User: The target is an HMA domain-containing protein from Bacillota, possibly just one domain of it. Where does the starting nanobody sit?

Target: MADLVATSLKVYGMRDAAAAQRAYDALRQIDGVQQISMNVTLRRINVTHTPRRGITQELVAALRSLGFYAQQKG

Nanobody: QVQLQESGGGLVQAGGSLRLSCAASGITISTADNAWYRQTPGKQRERIAIIESSGTINYVDSVKGRFTISRDDAKNTMYLQMNSLIPEDTAVYYCNLGTVSGPWLTYFWGRGTQVTVSS

A model of the two together, with the target as the first chain:
Amino acid sequence: MADLVATSLKVYGMRDAAAAQRAYDALRQIDGVQQISMNVTLRRINVTHTPRRGITQELVAALRSLGFYAQQKG
Amino acid sequence: QVQLQESGGGLVQAGGSLRLSCAASGITISTADNAWYRQTPGKQRERIAIIESSGTINYVDSVKGRFTISRDDAKNTMYLQMNSLIPEDTAVYYCNLGTVSGPWLTYFWGRGTQVTVSS
């Protein structure tokens, strides 16, 4: 049911499709993630997820562990 | 709002068969890549079967000849027919859709359905 929220991220270091694939693979493992939209040109990732406490920090941490710098926008 | 709902999982004896279904709403599956993934504890989800939006079908070697992916566009539902099941097929199975809209690549996931194959 529709209690999902969206988190928009600017992902520095996501320069090509291969980098986007690595980012995607990490984010899709996080519990509560239902939708991931990526734009490599804009270096943006939008994640639709449950409103679980701490999930935004998990998203950012997962990207940072891969060597990206991720910043929540909006 | 896009939603994916898996069904058809459960407990089955080795050598048996199951058919998984993934009903989609809020998106027309014929315009998307349609895929099944599975995940065992401690491992990353692996894609095991895909119907690309082009119609091209691919399987990983471990399921070729045993599993068949299909879809029914009128019901907006994709399927995974799993035959000759072995205990190694025990996993949570997820349906996945992938779409491209302009420069955006978007993936949608179901919540998963457990398949347990007993010896």

Advisor: Its CDR3 runs along the target's strand from Gln34 to Asn39, beside a helix bearing Tyr24. Numbering is sequential along each chain, not an antibody scheme. Every structure and outcome here comes from a prediction model, and none from laboratory measurement.

User: What does the first trial, D33N/P103E, do?

Advisor: The binder's Asp33, in CDR1, has no stable contact, while Pro103, in CDR3, rests against the target's Asn39. The pair ranks higher and becomes the running best. Asn33 stays clear of the target, but Glu103 hydrogen bonds to its Thr41. A carboxylate suits that hydroxyl, though either edit could explain the gain.

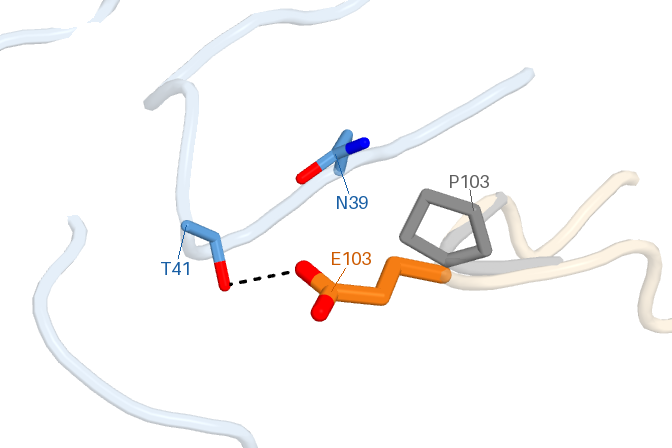
P103E beside target Asn39 and Thr41, with the old side chain gray, the new orange and target residues blue. Only one of the repeated predictions is pictured each time, with dashes for its possible hydrogen bonds; some don't hold up in repeat predictions, and the text doesn't count them.

User: What about N58D/F108H?

Advisor: Asn58, in the binder's CDR2, makes no lasting contact, and Phe108, in CDR3, leans on the target's Gln35. This variant ranks far lower. The model cannot place it confidently, so no contacts are available to explain why.

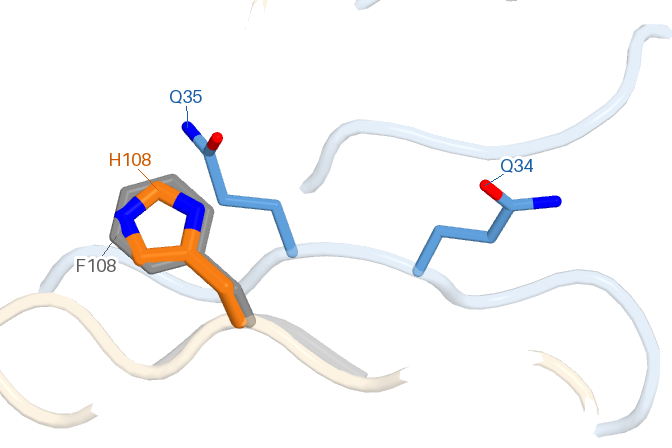
F108H with target Gln34 and Gln35.

User: And E103I/T106I?

Advisor: Glu103 bonds to the target's Thr41, while Thr106 touches its Gln35 and Ser37 and hydrogen bonds to the serine. The edits are predicted to be very harmful. Ile103 meets Asn39, adding a backbone hydrogen bond, and Ile106 keeps the threonine's neighbors. Both original bonds vanish, however, suggesting that greasy side chains suit this polar stretch poorly.

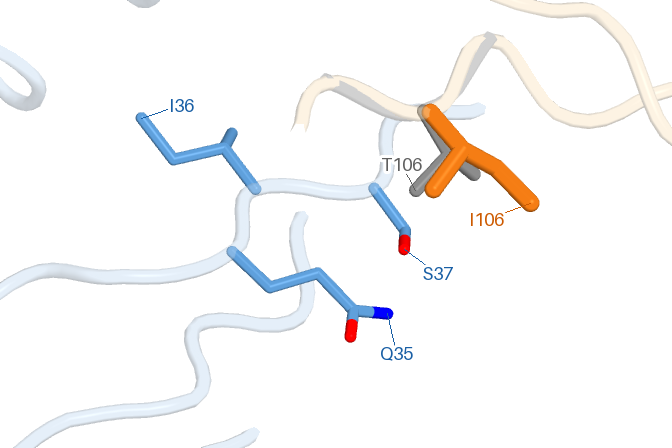
T106I with target Gln35, Ile36 and Ser37.

User: How does L105I/Y107R fare?

Advisor: The binder's Leu105 and Tyr107 form backbone hydrogen bonds with the target's Met38 and Ile36 respectively, and the tyrosine lies against its Tyr24. The ranking is about level, so the running best stays. All these contacts survive, perhaps because backbone bonds tolerate many side chains and arginine's flat tip can stand in for a ring.

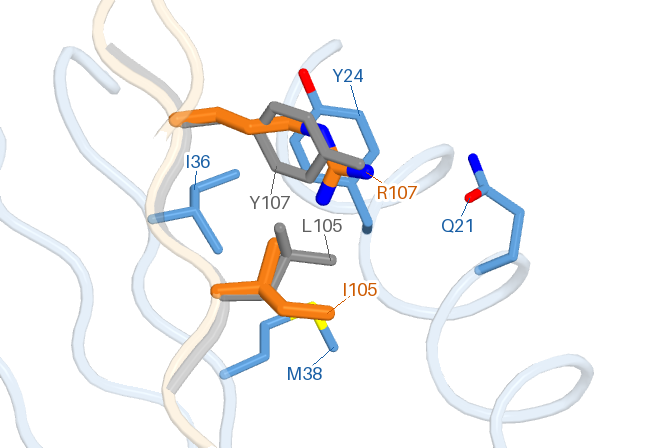
Y107R/L105I with target Gln21, Tyr24, Ile36 and Met38.

User: What happens with N33D/E103N/L105V?

Advisor: Asn33 has no regular partner, Glu103 bonds to the target's Thr41, and Leu105 pairs with its Met38. The set is predicted to be harmless, but is not kept. Asp33 finds no partner either, Val105 preserves the pairing, and Asn103 only grazes the target from Met38 to Thr41. The Thr41 bond therefore seems dispensable here.

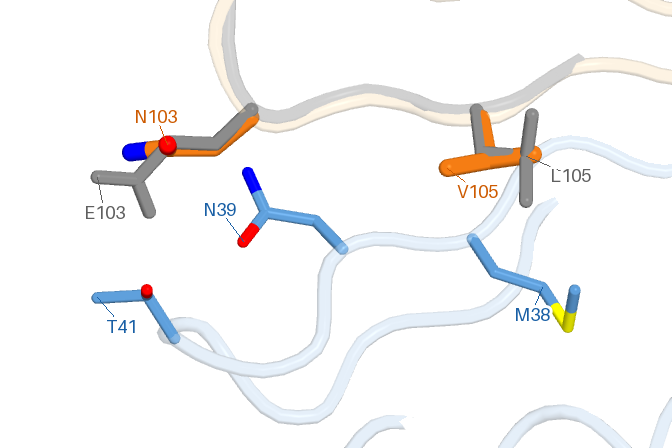
L105V/E103N with target Met38, Asn39 and Thr41.

User: What of T99W/S101D/F108H?

Advisor: In CDR3, Thr99 and Ser101 make no consistent contact, while Phe108 rests on the target's Gln35. These edits are predicted to be helpful, and all enter the running best. Trp99 brushes Gln35, Asp101 stays clear, and His108 touches Gln34 and Gln35, hydrogen bonding to the latter. A polar ring plausibly suits these amides, though its share of the gain is unknown. This also casts suspicion on N58D for the earlier drop.

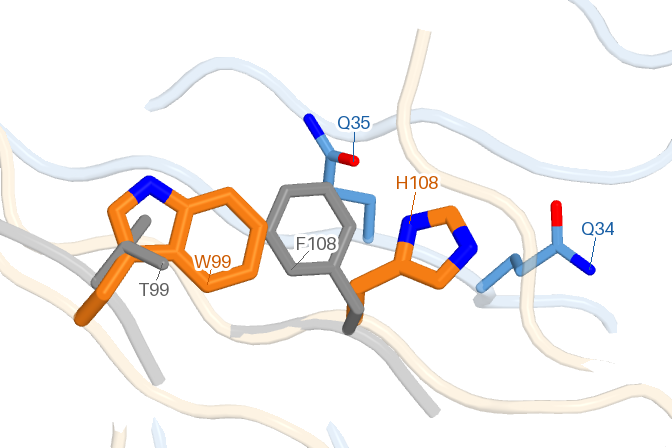
F108H/T99W with target Gln34 and Gln35.

User: And W99E/Y107K?

Advisor: Trp99 skims the target's Gln35, and Tyr107 meets its Tyr24 and the backbone of Ile36. The design ranks much lower, with no reliable placement. Lysine lacks the flat face of tyrosine or arginine, which may matter, but the new glutamate could equally be responsible.

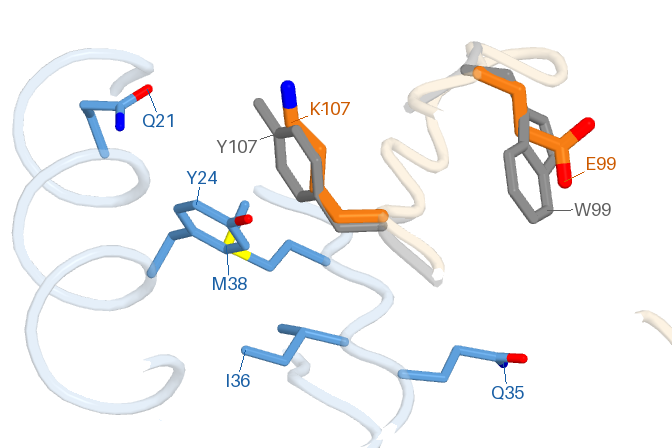
Y107K/W99E with target Gln21, Tyr24, Gln35, Ile36 and Met38.

User: What does Y107L do alone?

Advisor: It replaces that same ring against the target's Tyr24, and is predicted to be harmful. Leu107 retains the Tyr24 contact and the Ile36 bond, and the binder's Trp109 even gains contact with Ile36. The contacts don't explain the decline, though a flat, polar-tipped side chain may fit better.

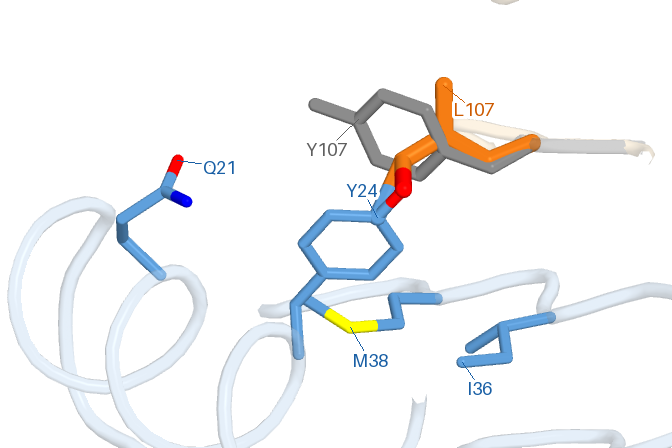
Y107L with target Gln21, Tyr24, Ile36 and Met38.

User: How about W104F/L105M/Y107F?

Advisor: The binder's Trp104 spreads over the target's Ser37, Met38, Asn39, Arg44 and Asn46. Leu105 pairs with Met38, and Tyr107 meets Tyr24 and Ile36. The ranking falls sharply. Met105 and Phe107 preserve their predecessors' contacts, but Phe104 misses Asn46, and Glu103 loses its Thr41 bond. The smaller ring at 104 may contribute, though the edits cannot be separated here.

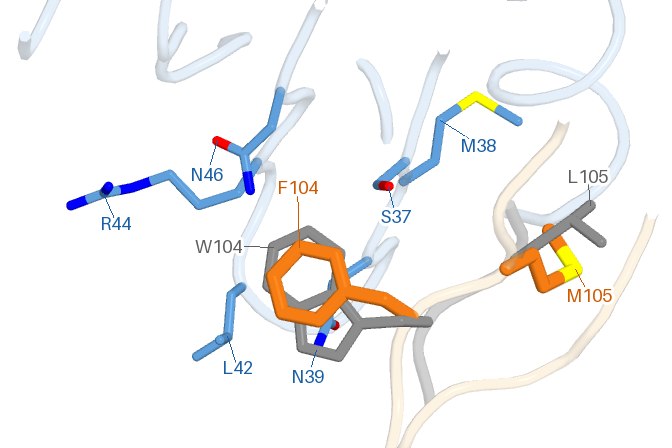
W104F/L105M with target Ser37, Met38, Asn39, Leu42, Arg44 and Asn46.

User: And L105P?

Advisor: Leu105 bonds to the target's Met38 through its backbone. Proline here is predicted to be severely harmful, and no trustworthy arrangement emerges. It has no backbone NH and restricts the chain's shape, so it probably disrupts the strand pairing.

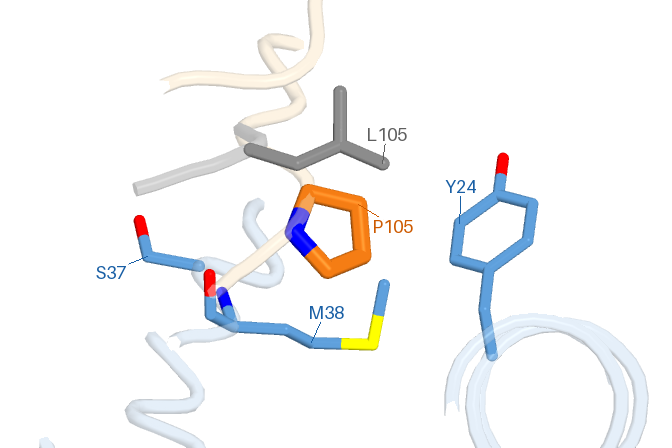
L105P, overlaid on the earlier design's pose, with target Tyr24, Ser37 and Met38.

User: What comes of D101S/E103P/H108F?

Advisor: Asp101 has no stable partner, while Glu103 and His108 hydrogen bond to the target's Thr41 and Gln35. Restoring these starting residues ranks far lower. Ser101 stays clear, Pro103 returns to Asn39, and Phe108 touches only Gln35. Losing both bonds is a plausible cause, and Trp99 does not appear to sustain the earlier gains without these residues.

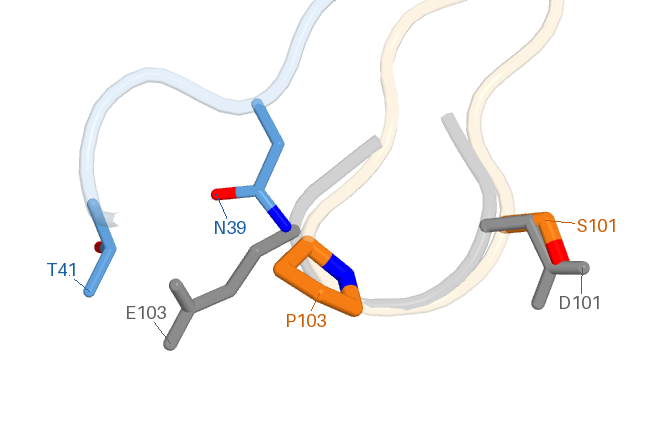
E103P/D101S with target Asn39 and Thr41.

User: How does W104R do?

Advisor: Trp104 covers the target's Ser37 to Asn39, plus Arg44 and Asn46. Arginine ranks much lower, leaving the binder's position uncertain. It removes the broad ring and could bring positive charge near Arg44, either of which might hurt.

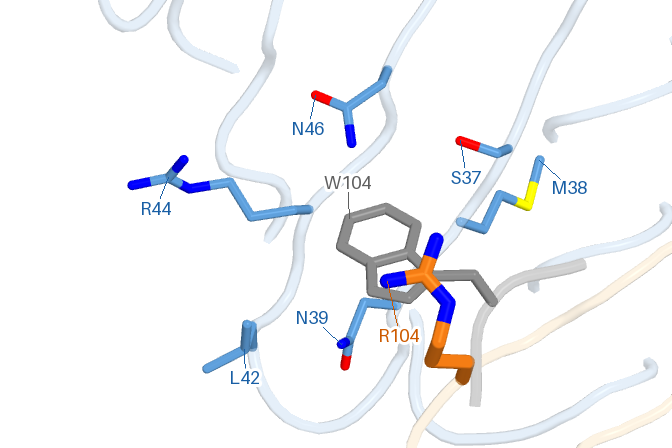
W104R with target Ser37, Met38, Asn39, Leu42, Arg44 and Asn46.

User: And E103S/Y107M?

Advisor: Glu103 bonds to the target's Thr41, and Tyr107 meets its Tyr24 and Ile36. Together the edits are predicted to be harmful. Ser103 only brushes Met38 and Asn39, while Met107 keeps the tyrosine's contacts. Like leucine, methionine lacks a flat face, though the shorter residue at 103 may also matter.

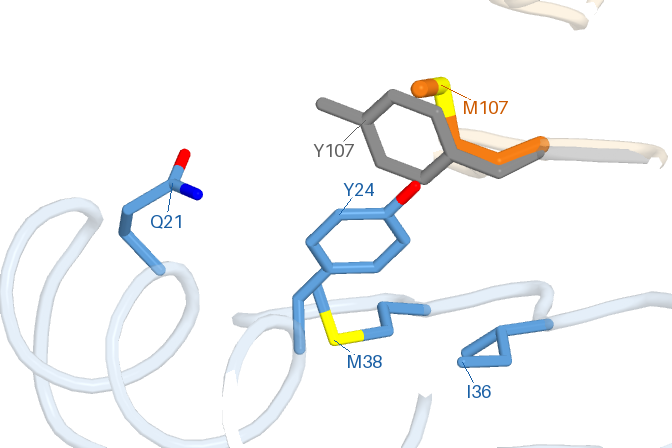
Y107M with target Gln21, Tyr24, Ile36 and Met38.

User: What about L105N?

Advisor: Leu105 pairs with the backbone of the target's Met38. The edit is predicted to be harmless, and the running best is unchanged. Asn105 makes the same bond, so the main chain appears to matter more here than side-chain polarity.

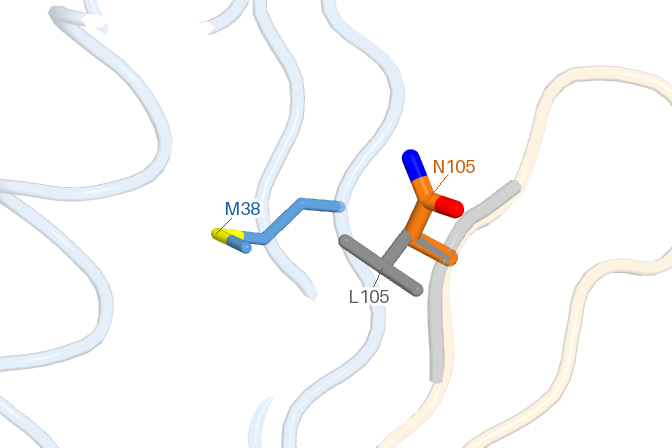
L105N with target Met38.

User: What does I29L do?

Advisor: The binder's Ile29, in CDR1, has no persistent target contact. Leucine ranks higher and joins the running best. It also stays clear of the target, but Tyr107 now touches the target's Met38. An indirect shift in the loops is possible, though the contacts don't establish one.

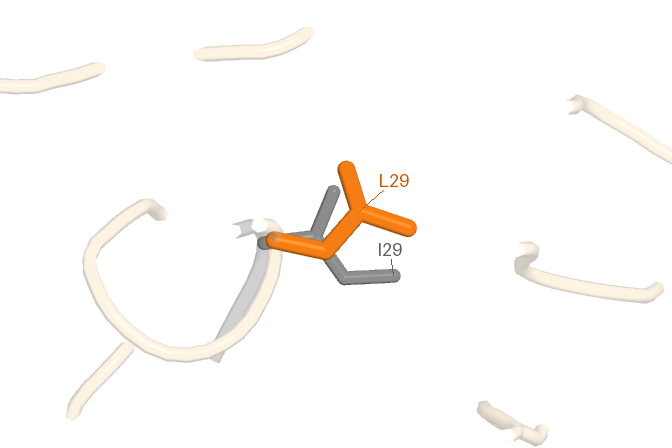
I29L, with no target residue near enough to draw.

User: And W104F by itself?

Advisor: Trp104 spans the target's Ser37 to Asn39, Arg44 and Asn46. The variant ranks lower and is not kept. Phe104 again misses Asn46, and Glu103 again loses its Thr41 bond. This suggests the larger ring both covers the patch and helps position its neighbor.

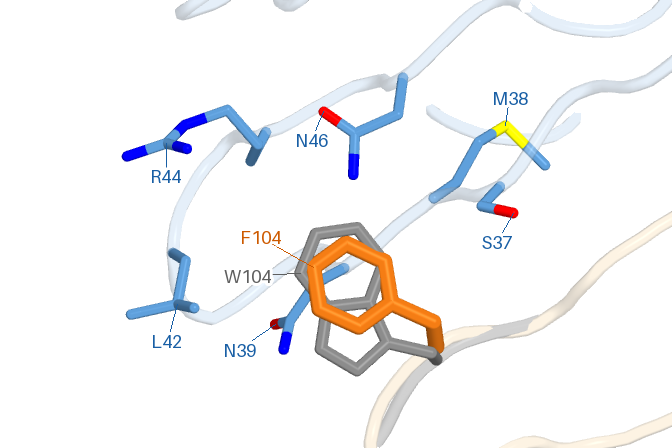
W104F with target Ser37, Met38, Asn39, Leu42, Arg44 and Asn46.

User: Which design is best overall?

Advisor: The one carrying I29L/D33N/T99W/S101D/P103E/F108H ranks far higher than the start, with a confidently predicted interface.

Its sequence is: QVQLQESGGGLVQAGGSLRLSCAASGITLSTANNAWYRQTPGKQRERIAIIESSGTINYVDSVKGRFTISRDDAKNTMYLQMNSLIPEDTAVYYCNLGWVDGEWLTYHWGRGTQVTVSS

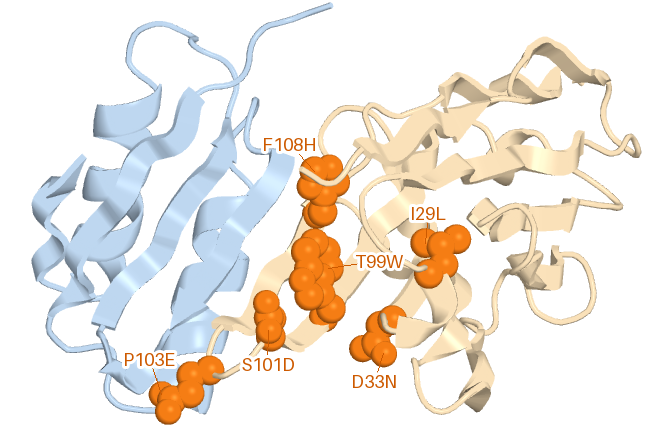
The whole final complex, target pale blue and binder pale orange, with side chains that differ from the start as orange spheres.

User: What does this target want from a binder?

Advisor: The predictions favor a strand-like pairing, with the backbones of binder positions 105, 107 and 109 bonded to the target's Met38, Ile36 and Gln34. Position 105 accepts leucine, isoleucine, valine or asparagine. They favor tryptophan at 104, reaching Arg44 and Asn46, and tyrosine or perhaps arginine at 107, against Tyr24.

Around this core, they lean toward hydrogen-bonding side chains: Glu103 for the target's Thr41, Thr106 for Ser37 and His108 for Gln35, although none is tested alone and asparagine also serves at 103. Away from the interface, they prefer leucine at 29. They disfavor proline at 105, phenylalanine or arginine at 104, leucine at 107, and greasy replacements at 103 and 106 together.